# Tuning a nanobody against an anti-sigma factor antagonist

Our target was a bacterial anti-sigma factor antagonist: MNIDIENLDGIIIAHLRAEALDASNAKEFKTKAAALIIPGTTLIFNLGSLQFVDSSGLGALLSCLRQLNASGGALKLCGLVKPVRALFELVRMHRVFEIFNTQEEAIRSYRKDVVTLVD

Our starting binder was this nanobody: EVQLLESGGGEVQPGGSLRLSCAASGFTISKAQMSWYRQAPGKQREWVSTINLRVPPGYAESVKGRFTISRDNAKNTLYLQMSSLRAEDTAVYYCAKYELRQRGGDIVPKFYWGQGTLVTVKP

A model of the two together, with the target as the first chain:
């Protein structure tokens, strides 16, 4: 599984370049993502390449969310294609994750207080 | 060359306050993920707080409401304001810069650490 990263002003954006996140690669994903789960990290997973996810894949994503929430970080998702989005809704993962249609919307959600910051 | 220099540690009574400072050079602090970590004797180094550009700061549950992370961009300096200190806060406190690099499909984490400043809260 290939994961490409961007750092945009303190927001880490990770692109999962796999078409599936499932039992066959969930352990590899968690190993590669460990560097992204550093305490206090502000993270977006862009899942636009995913066509399929199973319970192992959902479990891996939940593990990342739980670790970041416990450590003062945050995890948001974006780019879910319709079949994957429908699966997330069916199993109520939309109540667990903050999910955005686009990467830009996810970035904006982290920057909502930017006009109140002093340089 | 990235350098981090902590100061402001010392002895304090329970319930007291201290402000730690971390002078940074070799990079612009306002563009980096900056953190405080601490290590008590015989324990693993543990995360305390993180500040990033354009996102709210994060805090370990054990320090929420008592510690405040901040920075002065003009001085390129990170701060940790500690109040309501307890004996369990006794530790060496480290300033840290974290960055990720990607090399040939591998994500390579890098921490830069200061030398630490000792905080002792007397029993």
């Amino acid at each position: 599984m290939n994961i490409d990263i961007e750092n945009l002003d303190g927001i880490i954006i990770a692109h999962l370049r796999a078409e599936a996140l499932d039992a066959s690669n969930a352990k590899e994903f968690k190993t590669k993502a460990a560097a992204l789960i550093i305490p206090g990290t502000t993270l977006i997973f862009n899942l636009g390449s995913l066509q399929f996810v199973d319970s192992s894949g959902l479990g891996a994503l939940l593990s990342c969310l739980r670790q970041l929430n416990a450590s003062g970080g945050a995890l948001k998702l974006c780019g879910l294609v319709k079949p994957v989005r429908a699966l997330f809704e069916l199993v109520r993962m939309h109540r667990v994750f903050e999910i955005f249609n686009t990467q830009e919307e996810a970035i904006r959600s982290y920057r909502k207080d930017v006009v109140t910051l002093v340089d | 060359e990235v350098q981090l220099l902590e100061s402001g540690g010392g002895e304090v009574q329970p319930g007291g306050s201290l402000r730690l400072s971390c002078a940074a050079s070799g990079f612009t602090i306002s563009k980096a993920q900056m953190s405080w970590y601490r290590q008590a004797p015989g324990k693993q180094r543990e995360w305390v707080s993180t500040i990033n550009l354009r996102v709210p700061p994060g805090y370990a549950e054990s320090v929420k409401g008592r510690f405040t992370i901040s920075r002065d961009n003009a001085k390129n300096t990170l701060y940790l304001q500690m109040s309501s200190l307890r004996a369990e806060d006794t530790a060496v406190y480290y300033c840290a810069k974290y960055e990720l690099r990607q090399r040939g499909g591998d994500i390579v984490p890098k921490f830069y650490w200061g030398q630490g400043t000792l905080v002792t809260v007397k029993p």

The site spanned the target's N-terminal strands, a helix carrying Ala35 and Leu36, and the loop from Ile38 to Thr41. The binder's CDR3 lay across the strands and helix, while CDR2 and framework Trp47 met the neighbouring loops.

I'll number each chain sequentially, without an antibody scheme. Every structure and every effect on binding was computed, and none was measured.

## 1. p.Pro109Gly

Once p.Pro109Gly was introduced, the predicted interaction with the target strengthened. This CDR3 proline had rested against target Ala35, which glycine only grazed, and binder Leu100 now reached target Leu36. Perhaps a more flexible backbone let the loop settle against the helix. The swap was kept.

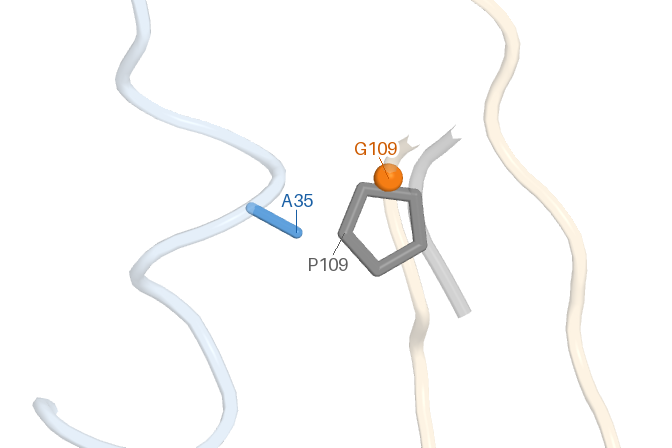
Here is p.Pro109Gly beside target Ala35, with the old side chain gray, the new residue orange and the target blue. These views use one predicted model apiece and draw its polar contacts as dashes; a bond that most other predictions lack is treated as absent in the text.

## 2. p.Arg54Val

Upon p.Arg54Val, the complex was predicted to form about as readily. The CDR2 arginine had touched target Ile11 and made a salt bridge with target Asp9, but also sat near the target's positive Arg111. Valine retained only the Ile11 contact, so losing an attraction and a repulsion may have evened out. Arginine stayed.

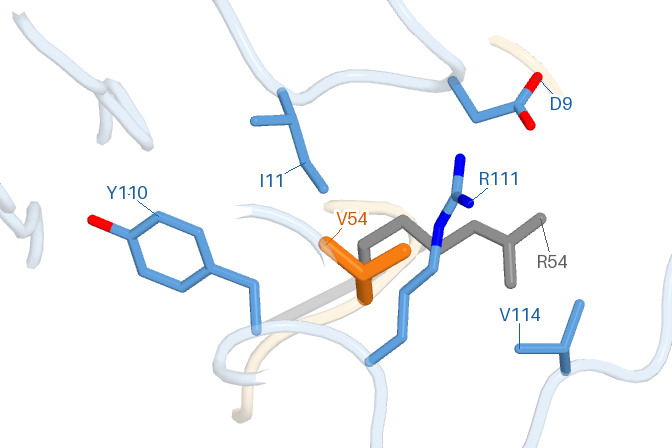
This is p.Arg54Val among target Asp9, Ile11 and Arg111.

## 3. p.Tyr98Leu, p.Gly105Ser and p.Val108Thr

Versus the best design so far, the one with p.Tyr98Leu, p.Gly105Ser and p.Val108Thr was predicted to bind worse. Within CDR3, leucine preserved tyrosine's contact with target Ile38 but lost its hydrogen bond to the backbone of target Ala35. Serine gained a hydrogen bond to target Lys32, while threonine, like valine, only skimmed the helix. The lost bond may have outweighed the new one. None was kept.

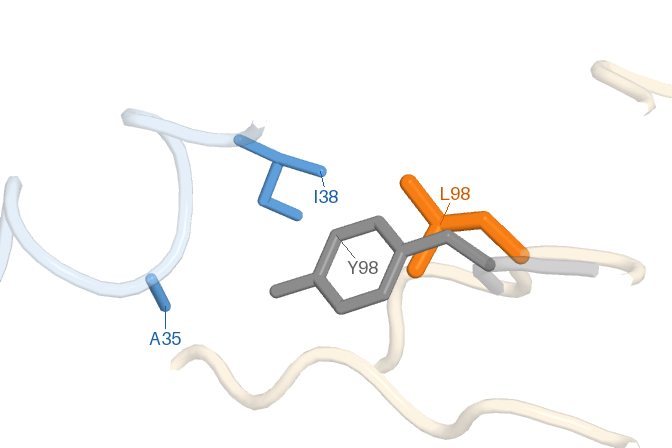
Here p.Tyr98Leu appears with target Ala35 and Ile38.

## 4. p.Pro57Leu and p.Gly109Ser

When p.Pro57Leu and p.Gly109Ser were applied, binding was expected to weaken. Position 57 in CDR2 had no lasting target contact either way. Serine pressed against target Ala35, as proline once had, which would fit a preference for glycine there, though either swap could have been responsible. Both were dropped.

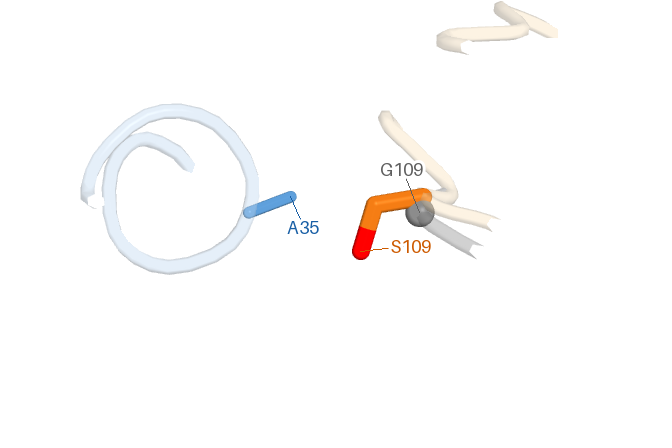
This is p.Gly109Ser next to target Ala35.

## 5. p.Asn52Leu, p.Leu53Ala and p.Val108Ser

Relative to the best design so far, p.Asn52Leu, p.Leu53Ala and p.Val108Ser strengthened the modelled association. Position 52 traded a hydrogen bond to the backbone of target Gly10's neighbour across the site, Gly40, for packing against Gly10 itself. Alanine settled on target Asp9, and position 108 remained peripheral.

Binder Arg54 also gained a main-chain hydrogen bond with target Asp9, and binder Gln33 bonded to target Thr41. A closer fit of CDR2 seems plausible, although no swap was isolated. All three were carried forward.

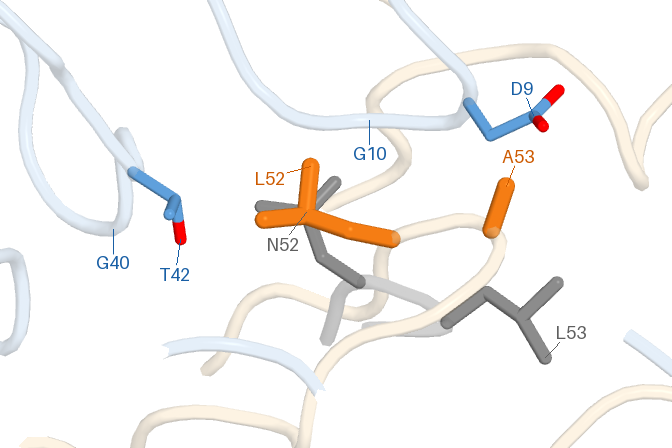
Here are p.Asn52Leu and p.Leu53Ala with target Asp9, Gly10, Gly40 and Thr42.

## 6. p.Ala53Gly and p.Tyr98Leu

Once p.Ala53Gly and p.Tyr98Leu went in, the computed interaction weakened. Without alanine's methyl group, position 53 hardly reached target Asp9, and leucine again offered target Ala35 no hydrogen bond. New CDR2 contacts elsewhere apparently failed to compensate, and the pair was set aside.

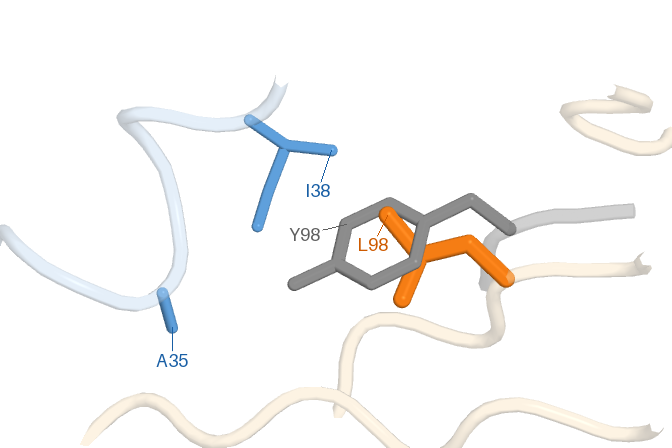
This view has p.Tyr98Leu beside target Ala35 and Ile38.

## 7. p.Gly58Glu, p.Tyr98Phe and p.Leu100Phe

With p.Gly58Glu, p.Tyr98Phe and p.Leu100Phe, the complex was predicted to form far less readily. Glutamate lay against target Gly72. Binder Phe98 kept the ring but lacked the hydroxyl that had bonded to target Ala35. Binder Phe100 left Ala35 and reached target Ile38 and Thr41, while binder Arg54 lost its main-chain bond to target Asp9. Extra bulk may have shifted the binder. None was retained.

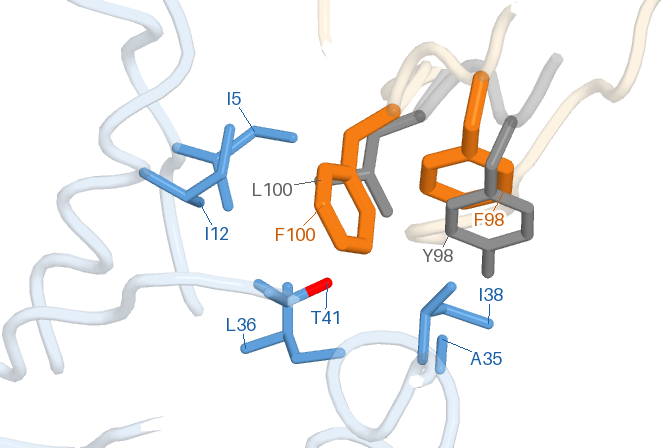
Here are p.Leu100Phe and p.Tyr98Phe among target Ile5, Ile12, Ala35, Leu36 and Ile38.

## 8. p.Tyr98Leu

Versus the best design so far, p.Tyr98Leu alone gave worse predicted binding. Leucine still met target Ile38, but the bond to target Ala35 vanished, and binder Ala53 and Arg54 lost contacts with target Asp9. I would infer that tyrosine helped position the binder beyond its own loop. Tyrosine stayed.

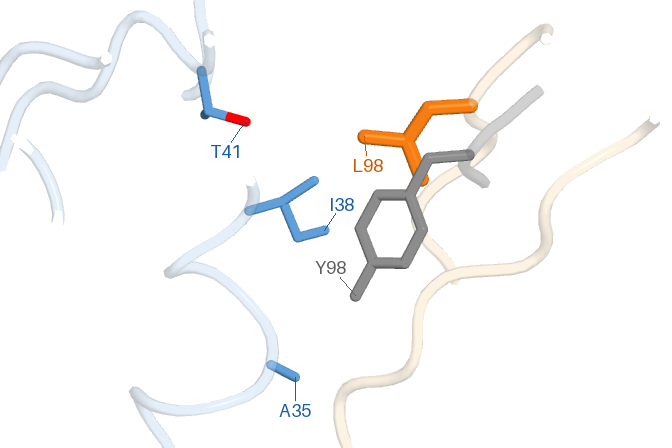
This is p.Tyr98Leu with target Ala35, Ile38 and Thr41.

## 9. p.Leu52Arg, p.Arg54Tyr and p.Leu100Gln

When p.Leu52Arg, p.Arg54Tyr and p.Leu100Gln were applied, binding was expected to weaken sharply. Arginine made hydrogen bonds to target Gly10, Gly40 and Thr42, but tyrosine gave up the salt bridge and main-chain bond with target Asp9. Glutamine bonded to target Thr41 while abandoning target Ile5, Ala35 and Leu36. Burying polar groups means stripping away their water, so the new bonds probably could not repay the lost packing. All three were dropped.

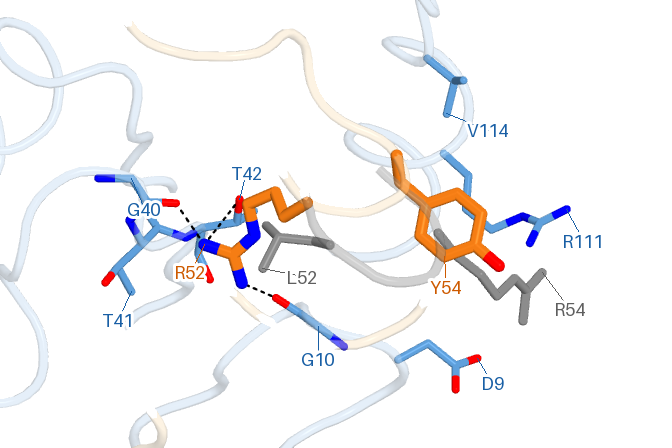
Here are p.Arg54Tyr and p.Leu52Arg near target Asp9, Gly10, Gly40, Thr42 and Val114.

## 10. p.Gln33Leu

Relative to the best design so far, p.Gln33Leu weakened the predicted association. This CDR1 glutamine had made a hydrogen bond to target Thr41, which leucine merely brushed. The two side chains are similar in size, so the polar amide was probably what mattered. Glutamine stayed.

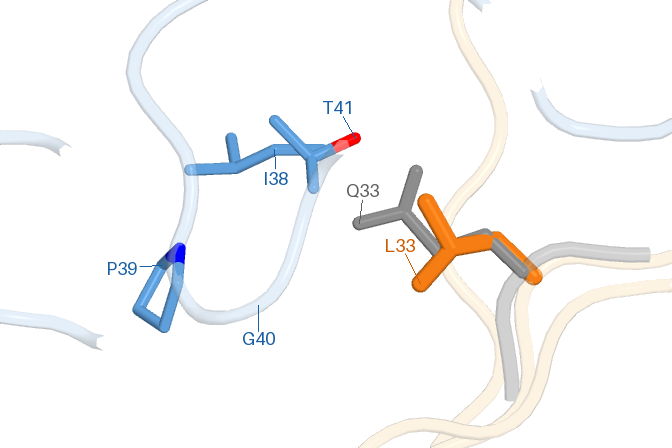
This is p.Gln33Leu by the target loop from Ile38 to Thr41.

## 11. p.Ala53Gly, p.Tyr98Leu and p.Asp106Glu

Once p.Ala53Gly, p.Tyr98Leu and p.Asp106Glu were introduced, the modelled interaction weakened. As in design 6, packing against target Asp9 faded and the bond to target Ala35 disappeared. Aspartate had made no stable contact, and the longer glutamate only just reached target Lys32, apparently too little to offset those losses. Nothing was carried forward.

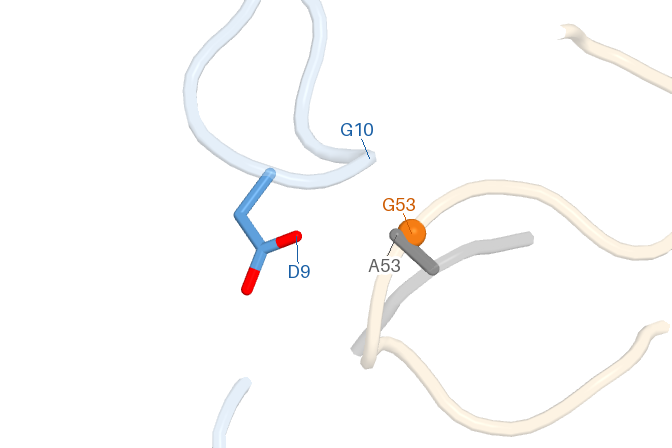
Here p.Ala53Gly appears beside target Asp9 and Gly10.

## 12. p.Tyr98Met

Upon p.Tyr98Met, the complex was predicted to form less readily. Methionine maintained the contact with target Ile38 but not the hydrogen bond to target Ala35, and binder Leu100 lost its packing against that alanine. Hydrophobic contact alone again seemed insufficient, and the swap was discarded.

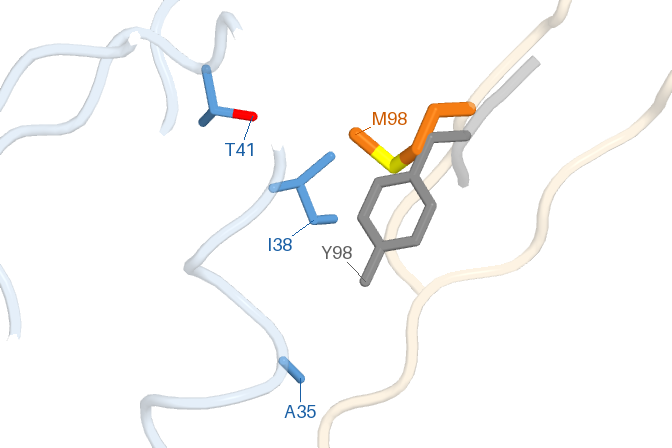
This is p.Tyr98Met with target Ala35, Ile38 and Thr41.

## 13. p.Leu52Phe and p.Gly58Lys

Versus the best design so far, the one with p.Leu52Phe and p.Gly58Lys was predicted to bind better. Phenylalanine kept leucine's contact with target Gly10 and extended to target Ile12. Lysine lay along target Gly40, which binder Thr50 vacated, and binder Gln102 gained a hydrogen bond to target Asp4. The larger side chains may have filled the interface more fully, though we cannot divide the credit. Both were kept.

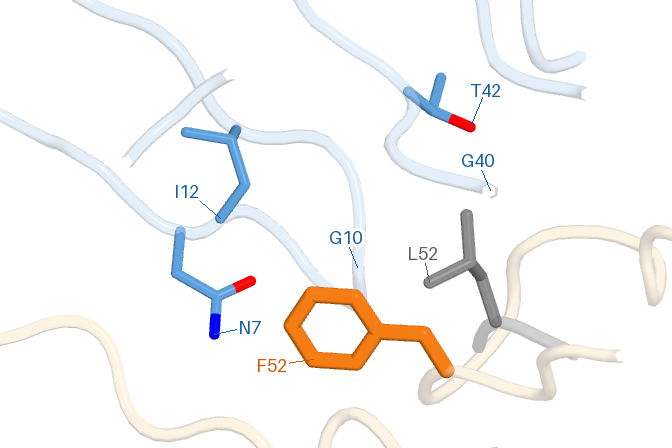
Here is p.Leu52Phe among target Asn7, Gly10, Ile12, Gly40 and Thr42.

## 14. p.Lys31Gln, p.Gln33Val and p.Phe52His

When p.Lys31Gln, p.Gln33Val and p.Phe52His were applied, binding was expected to weaken greatly. Position 31 lost only a glancing contact with target Asn7, but valine forfeited the bond to target Thr41. Histidine bonded to the backbone of target Gly10 yet no longer covered target Ile12. Those last two losses plausibly added up, and none of the swaps was kept.

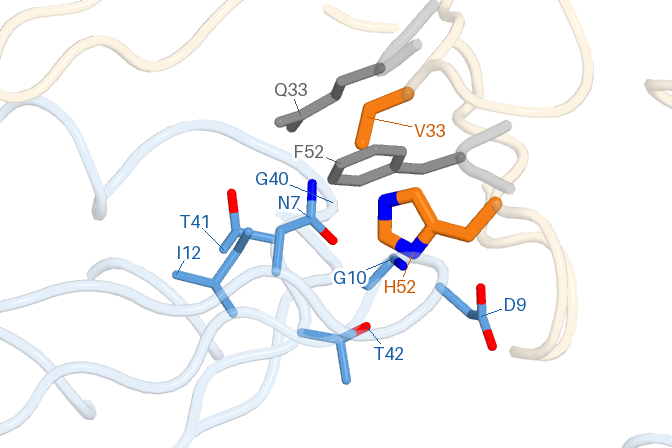
These are p.Phe52His and p.Gln33Val with target Gly10, Ile12 and Thr41.

## 15. p.Arg54Phe, p.Tyr98Lys and p.Ser108Lys

Relative to the best design so far, p.Arg54Phe, p.Tyr98Lys and p.Ser108Lys greatly weakened the computed association. Phenylalanine still touched target Asp9, but without the main-chain bond. Binder Lys98 lost the bond to target Ala35 and brought a charge near the target's hydrophobic Ile38, probably an added cost. Position 108 stayed at the margin. All three were dropped.

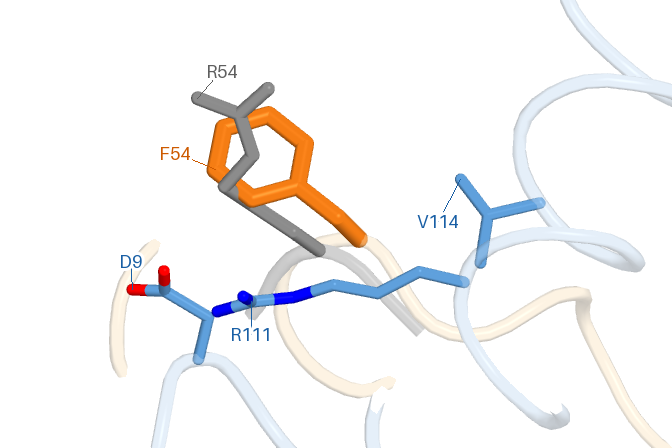
Here is p.Arg54Phe near target Asp9, Arg111 and Val114.

## 16. p.Tyr98Val, p.Ile107Met and p.Ser108Val

Once p.Tyr98Val, p.Ile107Met and p.Ser108Val went in, the predicted interaction weakened. Methionine exchanged contact with target Lys32 for target Ile5, and position 108 still only grazed the helix. Binder Val98 made no bond to target Ala35, a likely contributor given the single swaps there. These swaps were set aside.

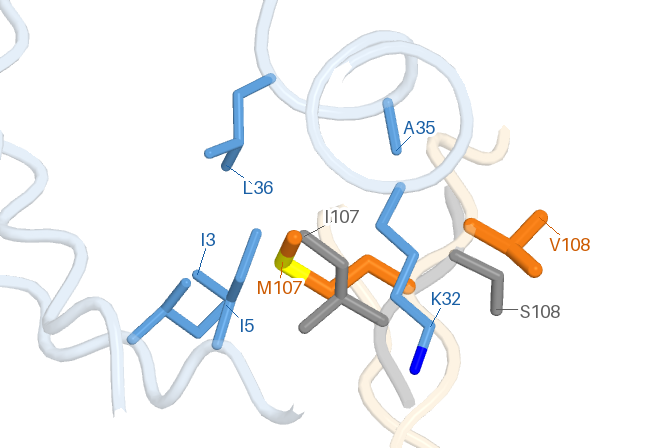
These are p.Ile107Met and p.Ser108Val with target Ile3, Ile5, Lys32, Ala35 and Leu36.

## What the predictions favored

Design 13 was the best overall, with far better predicted binding than the start. It carried p.Asn52Phe, p.Leu53Ala, p.Gly58Lys, p.Val108Ser and p.Pro109Gly.

Its sequence was: EVQLLESGGGEVQPGGSLRLSCAASGFTISKAQMSWYRQAPGKQREWVSTIFARVPPKYAESVKGRFTISRDNAKNTLYLQMSSLRAEDTAVYYCAKYELRQRGGDISGKFYWGQGTLVTVKP

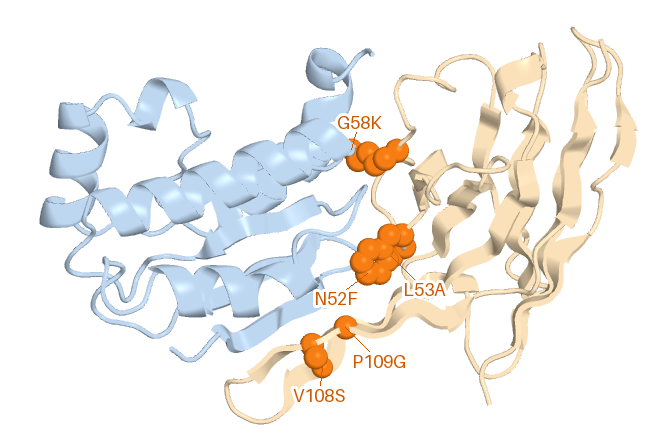
Here is the whole final complex, with the target pale blue, the binder pale orange and the side chains that differ from the start as orange spheres.

So what did this target want? Single swaps gave the clearest answers: the predictions favored binder Tyr98 bonding to the backbone of target Ala35, binder Gln33 bonding to target Thr41, and glycine over proline at binder position 109.

Combined swaps suggested, less directly, that the binder did best with leucine at 100 on the hydrophobic patch between strands and helix, a large nonpolar residue at 52 over target Gly10 and Ile12, and alanine at 53 against target Asp9. Binder Lys58 and Ser108 accompanied gains but were never tested alone. Binder Trp47, Gln102, Ile107 and Phe111 also carried the interface, though their preferences went largely unexplored.

The predictions argued against replacing binder Tyr98 or making binder Gln33 nonpolar and, more tentatively, against polar side chains at 52 or 100 and extra bulk at 100. They favored keeping the hydrophobic surface covered, with a few well-placed hydrogen bonds around it.